# Substitutions in a nanobody against Ycf3 from Methanothrix

The target is a protein annotated as photosystem I assembly protein Ycf3, from an unclassified Methanothrix. The sequence used here may be a single domain of it.

Target sequence: MKGLDLYNDDKIEESLQAYNRALELNPNDAEAWNNKGIDEGLLGRYDDALVSFSNAVAINESYAEAWYNMGVIYDYKGYYMTAVQAYKKATQLNPSYQKALVRRNADTDIVMARSLSCACSDPIILV

The site is mostly helical. It takes in the target's Asp47, Leu50, Val51, Ser54, Asn55, Val57 and Ala58, then Trp67, Met70 and Tyr74, and further along Met81, Thr82, Gln85, Ala86 and Lys89. Loops supply Glu61 and Tyr79.

The binder is a nanobody (VHH) of 113 residues, numbered sequentially along the chain rather than by an antibody scheme.

Starting design: EVQLVESGGGVVQPGGSLRLSCVASRISEENIFIAWYRQTPGNQRDWLATILTGRATNYADSVKGRFTVSRDNAKNTVYLQMNSLRPEDTALYYCRDFLSDYWGQGTLVTVSS

Predicted complex (target, then binder):
């Protein structure tokens, strides 16, 4: 029997198709790019998600959430130093961005603890 | 001060190839978001290609299949390989680092018979 995971993926795919249609009408919609990236990340399409978030940032250069979401994807890919750089950008754009600060510090600790092989990853949490 | 320096522009015949280079300052910790743009007189800069850490890449439809963006981390350099050049590719080419928010000064590409 097809499980709930396939049903949930179908709903995310419908959402993704809706954002694709919105972007056909207005390719300069930074929120639509960010939300597309969230859907792609939930489907495990990490490189596609990073491209979508990069488009969001290119359109809205102050889009702290899109930088944060890029960091979360890099966390899942195991690129912890790269994730730290993305979170740093998010906190530079919004100094009150607690989610980004917490993840930045956690990933910094992982990088510093390399000799102990500590892998302290949280589940994917997209805004 | 931190700068991006483009190089590799020049004059080439239609159908020819060039490789542009974008060298980031040694002050940058890590470049995670580099994009290439071009500009013709009287027009805005047009986005061409993006490269992200982990080699995720994206291209404008006008250059897809002809241009390739790549990175050499050892030299802190991003390349734009341009093949099958056309006269409409004549422009001033820029790189941009979204992490530092800097633009280069540009390198001129001229495609003419």
């Amino acid at each position: 029997m097809k499980g709930l995971d396939l049903y949930n993926d179908d709903k995310i795919e419908e959402s993704l198709q809706a954002y694709n249609r919105a972007l056909e009408l207005n390719p300069n919609d930074a929120e639509a790019w960010n939300n597309k990236g969230i859907d792609e990340g939930l489907l495990g399409r990490y490189d596609d998600a990073l491209v979508s978030f990069s488009n969001a940032v290119a359109i809205n250069e102050s889009y702290a959430e899109a930088w944060y979401n890029m960091g979360v994807i890099y966390d899942y890919k195991g690129y912890y130093m790269t994730a730290v750089q993305a979170y740093k950008k998010a906190t530079q754009l919004n100094p009150s961005y607690q989610k980004a600060l917490v993840r930045r510090n956690a990933d910094t600790d992982i990088v510093m603890a390399r000799s102990l092989s500590c892998a302290c990853s949280d589940p994917i949490i997209l805004v | 001060e931190v700068q991006l320096v483009e190089s590799g522009g020049g004059v080439v015949q239609p159908g020819g190839s060039l490789r542009l280079s974008c060298v980031a300052s040694r002050i940058s910790e890590e470049n995670i978001f580099i994009a290439w743009y071009r500009q013709t007189p009287g027009n805005q800069r047009d986005w061409l290609a993006t490269i992200l850490t982990g080699r995720a890449t994206n291209y404008a439809d006008s250059v897809k299949g002809r241009f390739t963006v790549s990175r050499d981390n050892a030299k802190n350099t991003v390349y734009l390989q341009m093949n099958s050049l056309r006269p409409e590719d004549t422009a001033l080419y820029y790189c941009r680092d979204f992490l530092s928010d800097y633009w280069g000064q540009g390198t001129l590409v001229t495609v003419s018979s």

All structures and changes in binding described here are predictions, not measurements. Each candidate is built on the current lead, the best design so far, and compared with it. The starting design is the first lead.

## CDR1 and the edge of CDR2

Against the target, Ile34 to Met in CDR1 makes for a far worse predicted binder. Ile34 has no steady contact with the target, and the candidate cannot be placed with confidence, so contacts do not explain the loss. Possibly the branched side chain supports the loop from within in a way that flexible methionine cannot. Ile34 stays.

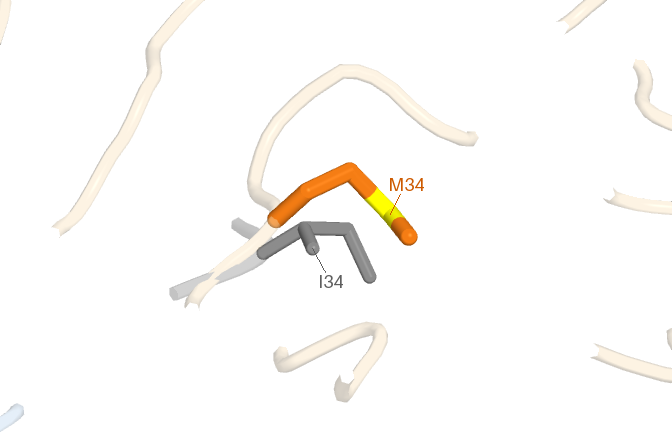
Ile34 to Met, with no target residue near enough to draw; in the close-ups the old side chain is gray, the new one orange and target residues blue. The close-ups each come from a single predicted structure, whose polar contacts are dashed; only those that persist from model to model count as bonds in the text.

Candidate 2, Phe33 to Tyr in CDR1: predicted binding deteriorates sharply versus the current lead. Phe33 lies against the target's Ser54, Val57 and Trp67, whereas the tyrosine version finds no reliable pose. The only addition is a hydroxyl, which suggests that this largely nonpolar spot lacks either room or a hydrogen-bond partner for it. Phe33 is retained.

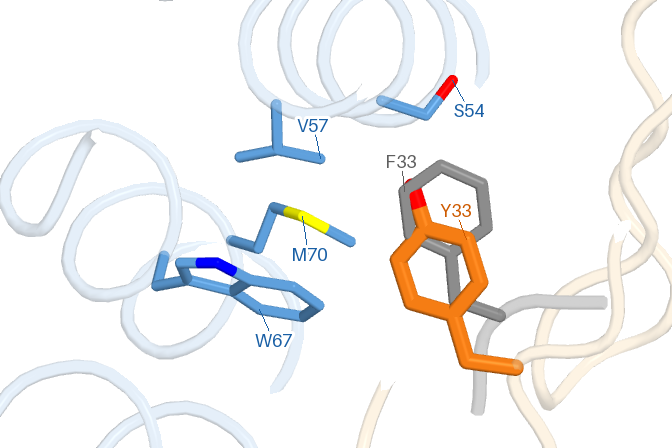
Phe33 to Tyr, with target Ser54, Val57, Trp67 and Met70.

Introduced into CDR2, Asn58 to Asp gives a predicted affinity that is badly compromised. Asn58 rests against target Val51, and with aspartate the placement of the binder becomes uncertain. The side chains are nearly the same shape, so charge is the likely cause: a carboxylate is costly to shield from water beside a valine, and the target's Asp47 is on the same helix. The candidate is dropped.

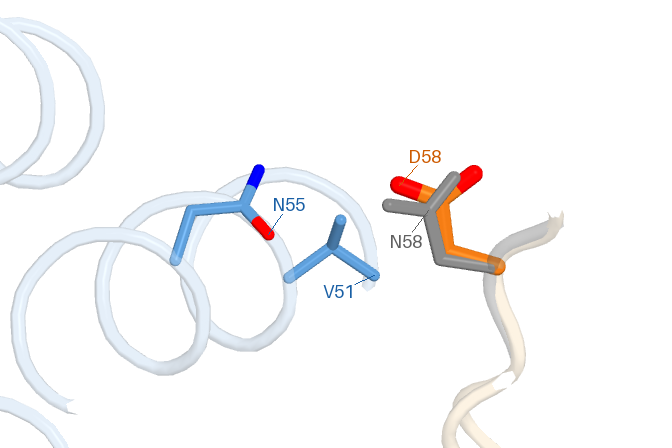
Asn58 to Asp, laid onto the earlier design's pose, with target Val51 and Asn55.

## Around the target's Trp67 and Tyr74

Phe98 to Leu, in CDR3, makes for a worse binder in the prediction. Phe98 touches target Ala58 and Trp67. Leucine keeps Trp67 and adds a backbone hydrogen bond to target Lys89, but loses Ala58, while the binder's Phe33 picks up target Thr82. The gains apparently do not replace a broad ring that spans the gap between helices. The lead is unchanged.

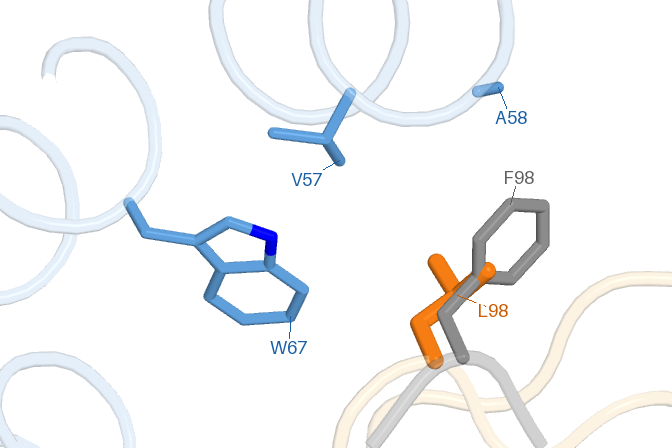
Phe98 to Leu, with target Val57, Ala58 and Trp67.

Candidate 5, Thr53 to Val in CDR2: predicted binding holds about steady. Both residues nestle against target Tyr74, Tyr79 and Thr82 and hydrogen-bond to Tyr74 through the backbone, although the binder's Leu52 loses touch with target Ser54 in this candidate. Valine has threonine's shape without its hydroxyl, so shape seems to be what counts here. With no clear gain, Thr53 stays.

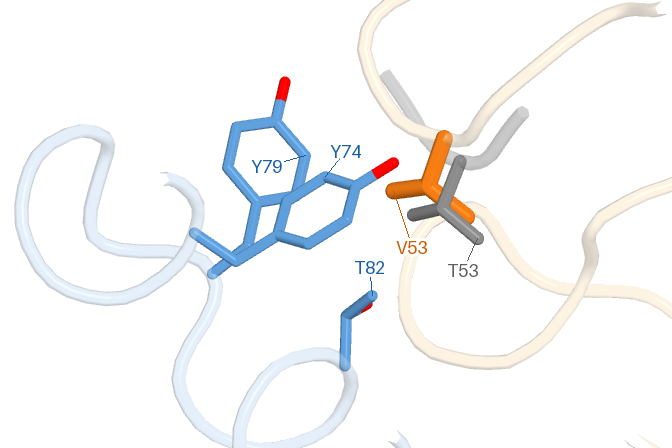
Thr53 to Val, with target Tyr74, Tyr79 and Thr82.

Placed in CDR2, Leu52 to Trp gives a severely compromised computed affinity. Leu52 fits against target Leu50 and Ser54, and no dependable complex emerges with tryptophan. The indole is probably too large for a space that leucine already fills. The substitution is discarded.

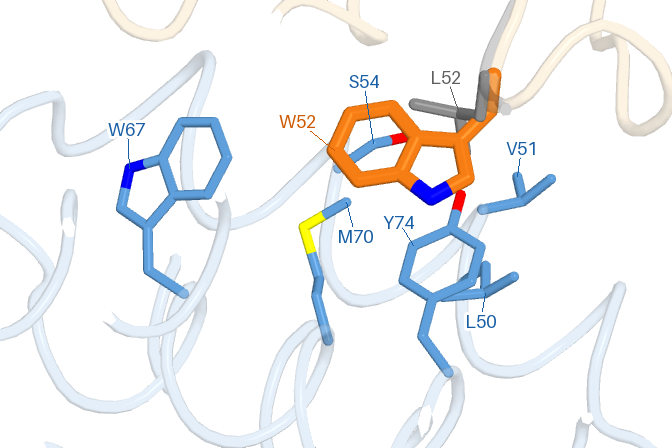
Leu52 to Trp, laid onto the earlier design's pose, with target Leu50, Val51, Ser54, Trp67, Met70 and Tyr74.

## The rim of the site

Together, Ser28 to Thr in CDR1 and Arg96 to Lys in CDR3 make for a better predicted binder. Position 28 has no lasting target contact before or after, and lysine keeps the salt bridge that arginine makes with target Glu61. The binder's Glu30 newly touches target Tyr79. These small differences do not clearly explain the gain, and neither substitution can be credited alone. Both enter the current lead.

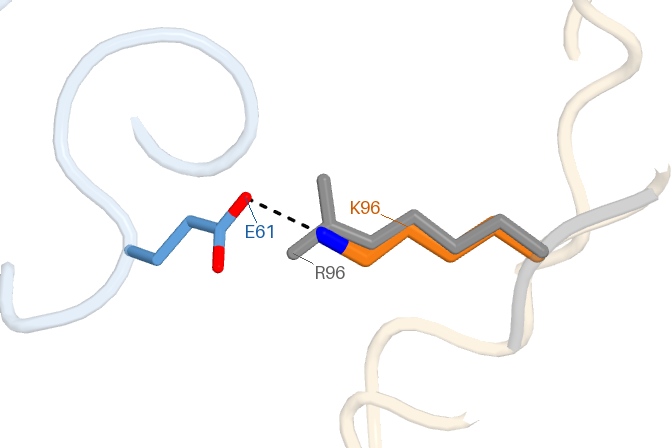
Arg96 to Lys, with target Glu61.

Candidate 8, Ala56 to Ile in CDR2: predicted binding improves over the current lead. Alanine reaches only target Asp47, while isoleucine keeps that contact and extends to Leu50. The binder's Phe98 also gains a backbone hydrogen bond to target Lys89. The longer side chain plausibly covers nonpolar surface that a methyl group leaves exposed. Ile56 is carried forward.

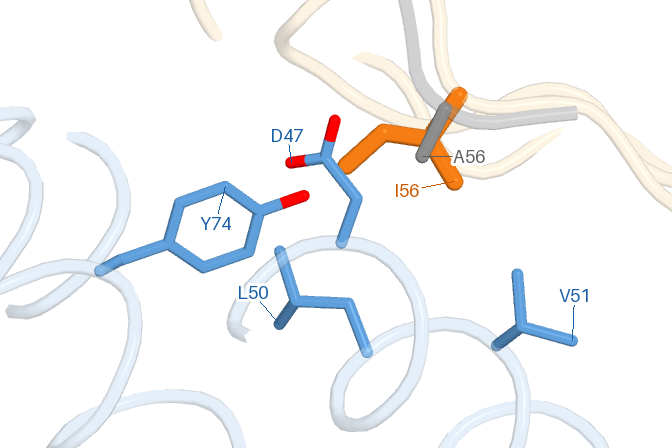
Ala56 to Ile, with target Asp47, Leu50, Val51 and Tyr74.

Introduced into CDR1, Ile32 to Asp gives a predicted affinity that is roughly conserved. In the starting design Ile32 touches target Trp67, Thr82 and Ala86, but in the current lead it makes no steady contact, and neither does aspartate. A side chain that is out of the interface can presumably take a charge at little cost. The lead keeps Ile32.

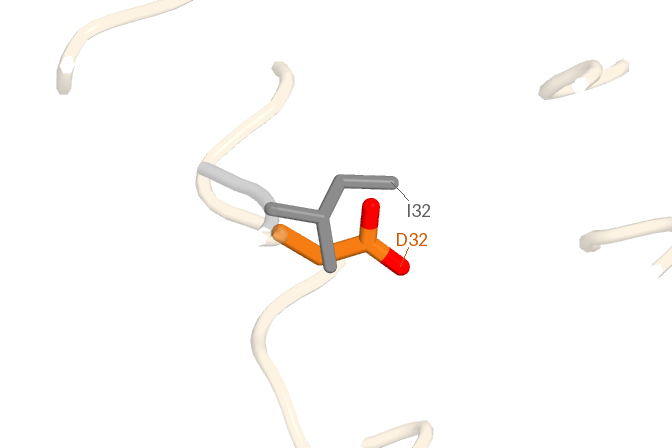
Ile32 to Asp, with no target residue close enough to be drawn.

Asn58 to Ser makes for an essentially unchanged binder in the model. In the current lead, Asn58 touches target Val51 and hydrogen-bonds to target Asn55, and serine keeps only the Val51 contact. The hydrogen bond therefore looks dispensable. Tolerance of a neutral serine also fits the idea that aspartate's problem here is its charge. Asn58 remains.

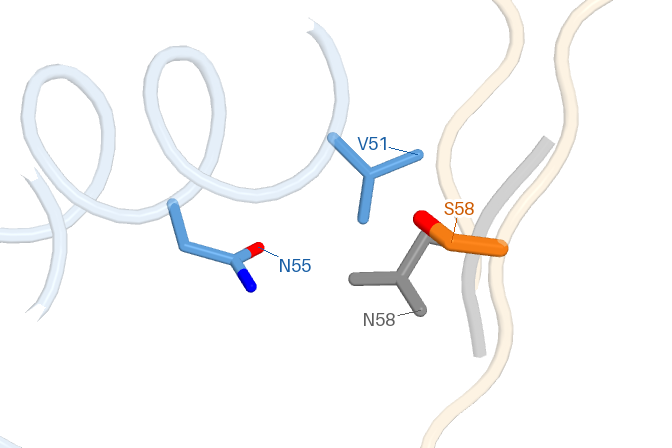
Asn58 to Ser, with target Val51 and Asn55.

## CDR2 and its neighbours

Candidate 11, Phe33 to Ile with Leu52 to Tyr: predicted binding deteriorates greatly. In the current lead, Phe33 meets target Ser54, Val57, Trp67 and Met70, and Leu52 meets Leu50 and Ser54. The candidate adopts a different pose, in which Ile33 retains only Trp67 and Tyr52 lies against target Val57 and Ala58, hydrogen-bonding to Glu61. This candidate cannot apportion the loss between the substitutions, and neither is kept.

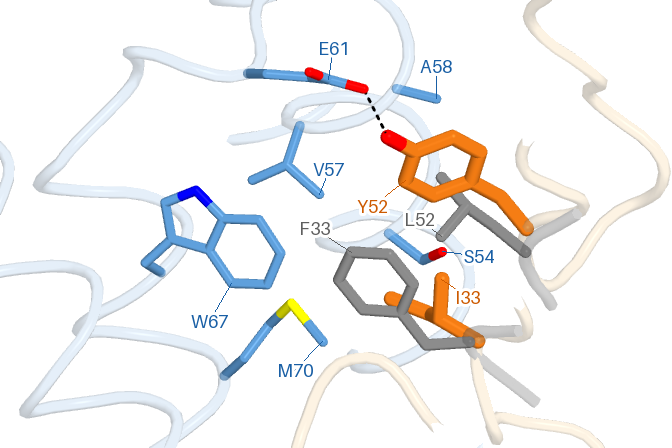
Leu52 to Tyr and Phe33 to Ile, with the old binder laid onto the new pose beside target Ser54, Val57, Ala58, Glu61, Trp67 and Met70.

Introduced together, Leu52 to Ser and Leu99 to Ile give a heavily compromised predicted affinity. The lead has Leu52 against target Leu50 and Ser54, and Leu99, in CDR3, against target Trp67. The candidate settles into no trustworthy pose. Serine may leave a gap, or isoleucine's earlier branching may fit poorly beside the tryptophan, but the effects cannot be separated. Both leucines stay.

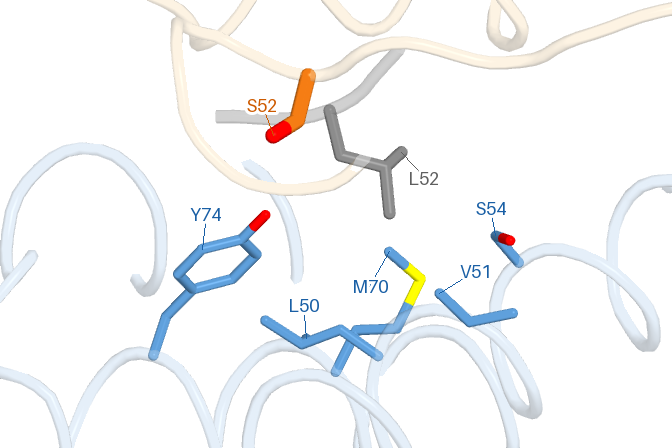
Leu52 to Ser, laid onto the earlier design's pose, with target Leu50, Val51, Ser54, Met70 and Tyr74.

On its own, Leu52 to Tyr makes for a far worse predicted binder. The pose shifts again, and the tyrosine gives up target Leu50 and Ser54 to touch and hydrogen-bond with target Asp47. This substitution is thus damaging even with Phe33 intact. Taken with the tryptophan and serine candidates, it suggests that the spot suits a medium-sized aliphatic side chain, although serine is never tested alone. Leu52 is retained.

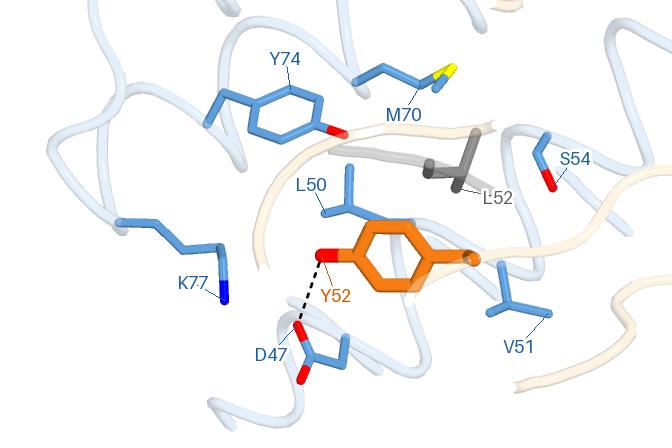
Leu52 to Tyr, with target Asp47, Leu50, Val51, Ser54, Met70, Tyr74 and Lys77.

Candidate 14, Thr53 to Phe: predicted binding falls far below that of the current lead. Thr53 sits among target Tyr74, Tyr79 and Thr82, with its backbone bonded to Tyr74, while the phenylalanine version cannot be positioned reliably. Since valine is tolerated, bulk is a likelier cause than loss of the hydroxyl. The candidate is set aside.

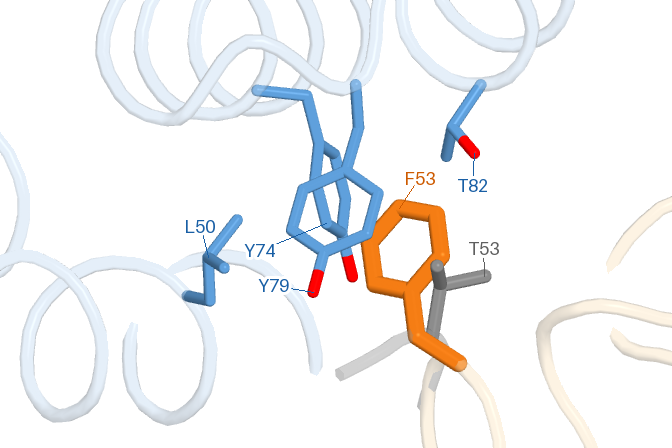
Thr53 to Phe, laid onto the earlier design's pose, with target Leu50, Tyr74, Tyr79 and Thr82.

Introduced into CDR2, Gly54 to Ile gives a compromised modelled affinity. Glycine only grazes target Tyr79, and isoleucine makes no steady contact. Next door, the binder's Thr53 loses its hydrogen bond to target Tyr74 and its packing with Tyr74 and Thr82. The binder's Leu52 takes over a backbone bond to Tyr74 and reaches target Val51, while Leu99 reaches target Gln85. Glycine probably permits a loop shape that seats Thr53, and it stays in the lead.

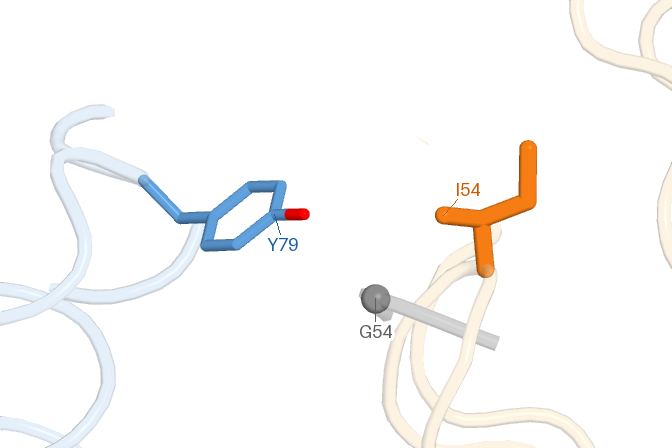
Gly54 to Ile, with target Tyr79.

## CDR3 and CDR1 along the helices

Against the target, Phe98 to Gln makes for a worse predicted binder. In the current lead, the ring touches target Ala58, Glu61 and Trp67, and the backbone hydrogen-bonds to target Lys89. Glutamine retains only Trp67. The binder's Lys96 also loses its salt bridge to Glu61, a loss that relief of a like-charge approach between binder Asp101 and Glu61 apparently does not offset. As with leucine, a smaller, nonaromatic side chain seems to cover too little. Phe98 stays.

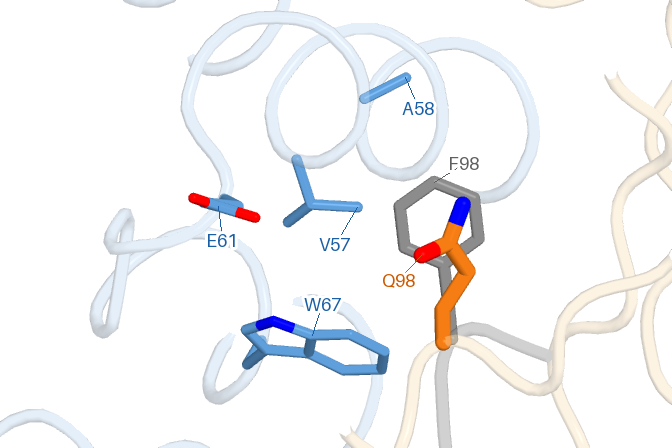
Phe98 to Gln, with target Val57, Ala58, Glu61 and Trp67.

Candidate 17, Asn31 to Leu in CDR1: predicted binding improves over the current lead. Asparagine merely brushes target Met81, Thr82 and Gln85, whereas leucine settles against Trp67, Thr82, Gln85 and Ala86. The binder's Glu30 gains contact with Met81, although Phe98 loses its backbone bond to target Lys89. A nonpolar side chain of similar size likely suits the surface beside Trp67 and Ala86 better than an amide does. Leu31 joins the lead.

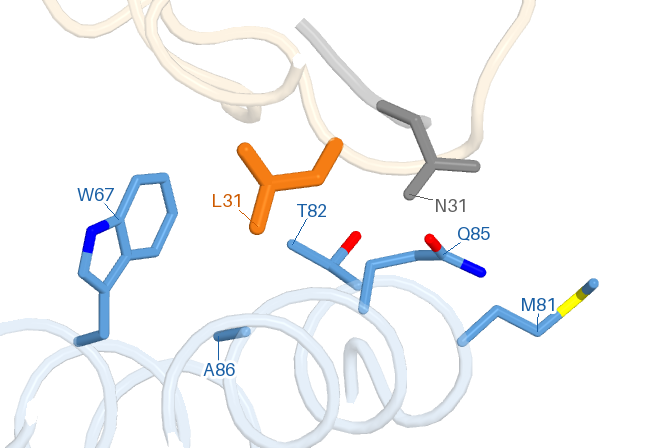
Asn31 to Leu, with target Trp67, Met81, Thr82, Gln85 and Ala86.

Introduced together into CDR1, Glu29 to Asn and Glu30 to Ile give a predicted affinity that is about conserved. Position 29 goes from a faint touch on target Gln85 to no steady contact. Ile30 keeps target Met81 but lacks the backbone hydrogen bond that Glu30 makes to target Thr82. The binder's Leu31 loses Trp67, Thr82 and Gln85, while its Ile32 gains Thr82 and its Leu99 gains Gln85. The loop appears to trade one set of contacts for a comparable one, and neither substitution is adopted.

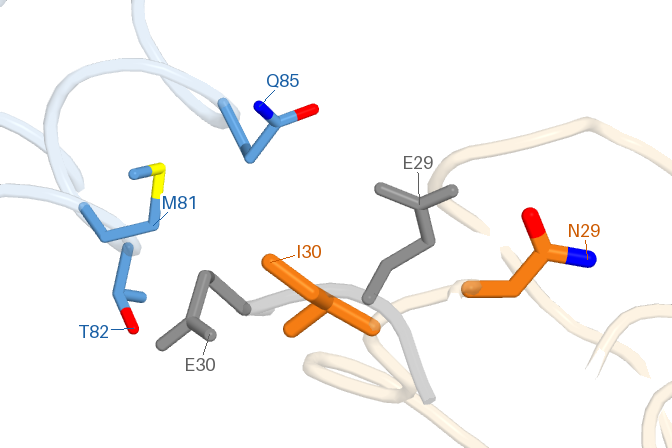
Glu30 to Ile and Glu29 to Asn, with target Met81, Thr82 and Gln85.

## The whole interface

The best design is candidate 17, which carries Ser28 to Thr, Asn31 to Leu, Ala56 to Ile and Arg96 to Lys. It is predicted to bind far better than the starting design, and its interface is modelled with confidence.

Final design: EVQLVESGGGVVQPGGSLRLSCVASRITEELIFIAWYRQTPGNQRDWLATILTGRITNYADSVKGRFTVSRDNAKNTVYLQMNSLRPEDTALYYCKDFLSDYWGQGTLVTVSS

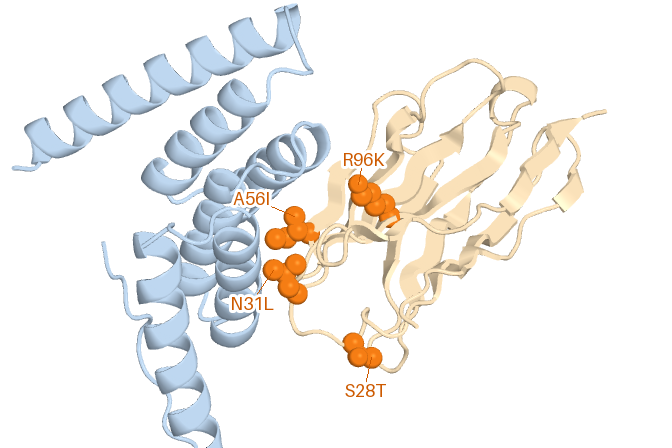
The whole final complex, with the target pale blue, the binder pale orange and the side chains that differ from the start as orange spheres.

The predictions favor a close, mostly nonpolar fit around the target's Trp67, carried by the binder's Phe33, Phe98, Leu31 and Leu99. Phenylalanine is preferred over the alternatives tried at 33 and 98. In CDR2 they favor leucine at 52 and isoleucine at 56 against target Leu50, a small branched threonine or valine at 53 beside target Tyr74, and glycine at 54. At the rim, asparagine or serine serves at 58, and the best model pairs binder Lys96 with target Glu61 and binder Asp101 with target Lys89.

The predictions disfavor aromatic bulk at binder positions 52 and 53, a ring hydroxyl at 33, a negative charge at 58 and smaller nonaromatic residues at 98. They also disfavor methionine at 34 and isoleucine at 54, where the original residues hardly meet the target but may shape the loops. The gains traceable to a single substitution come from giving lightly engaged positions, 31 and 56, aliphatic side chains that reach nearby nonpolar surface.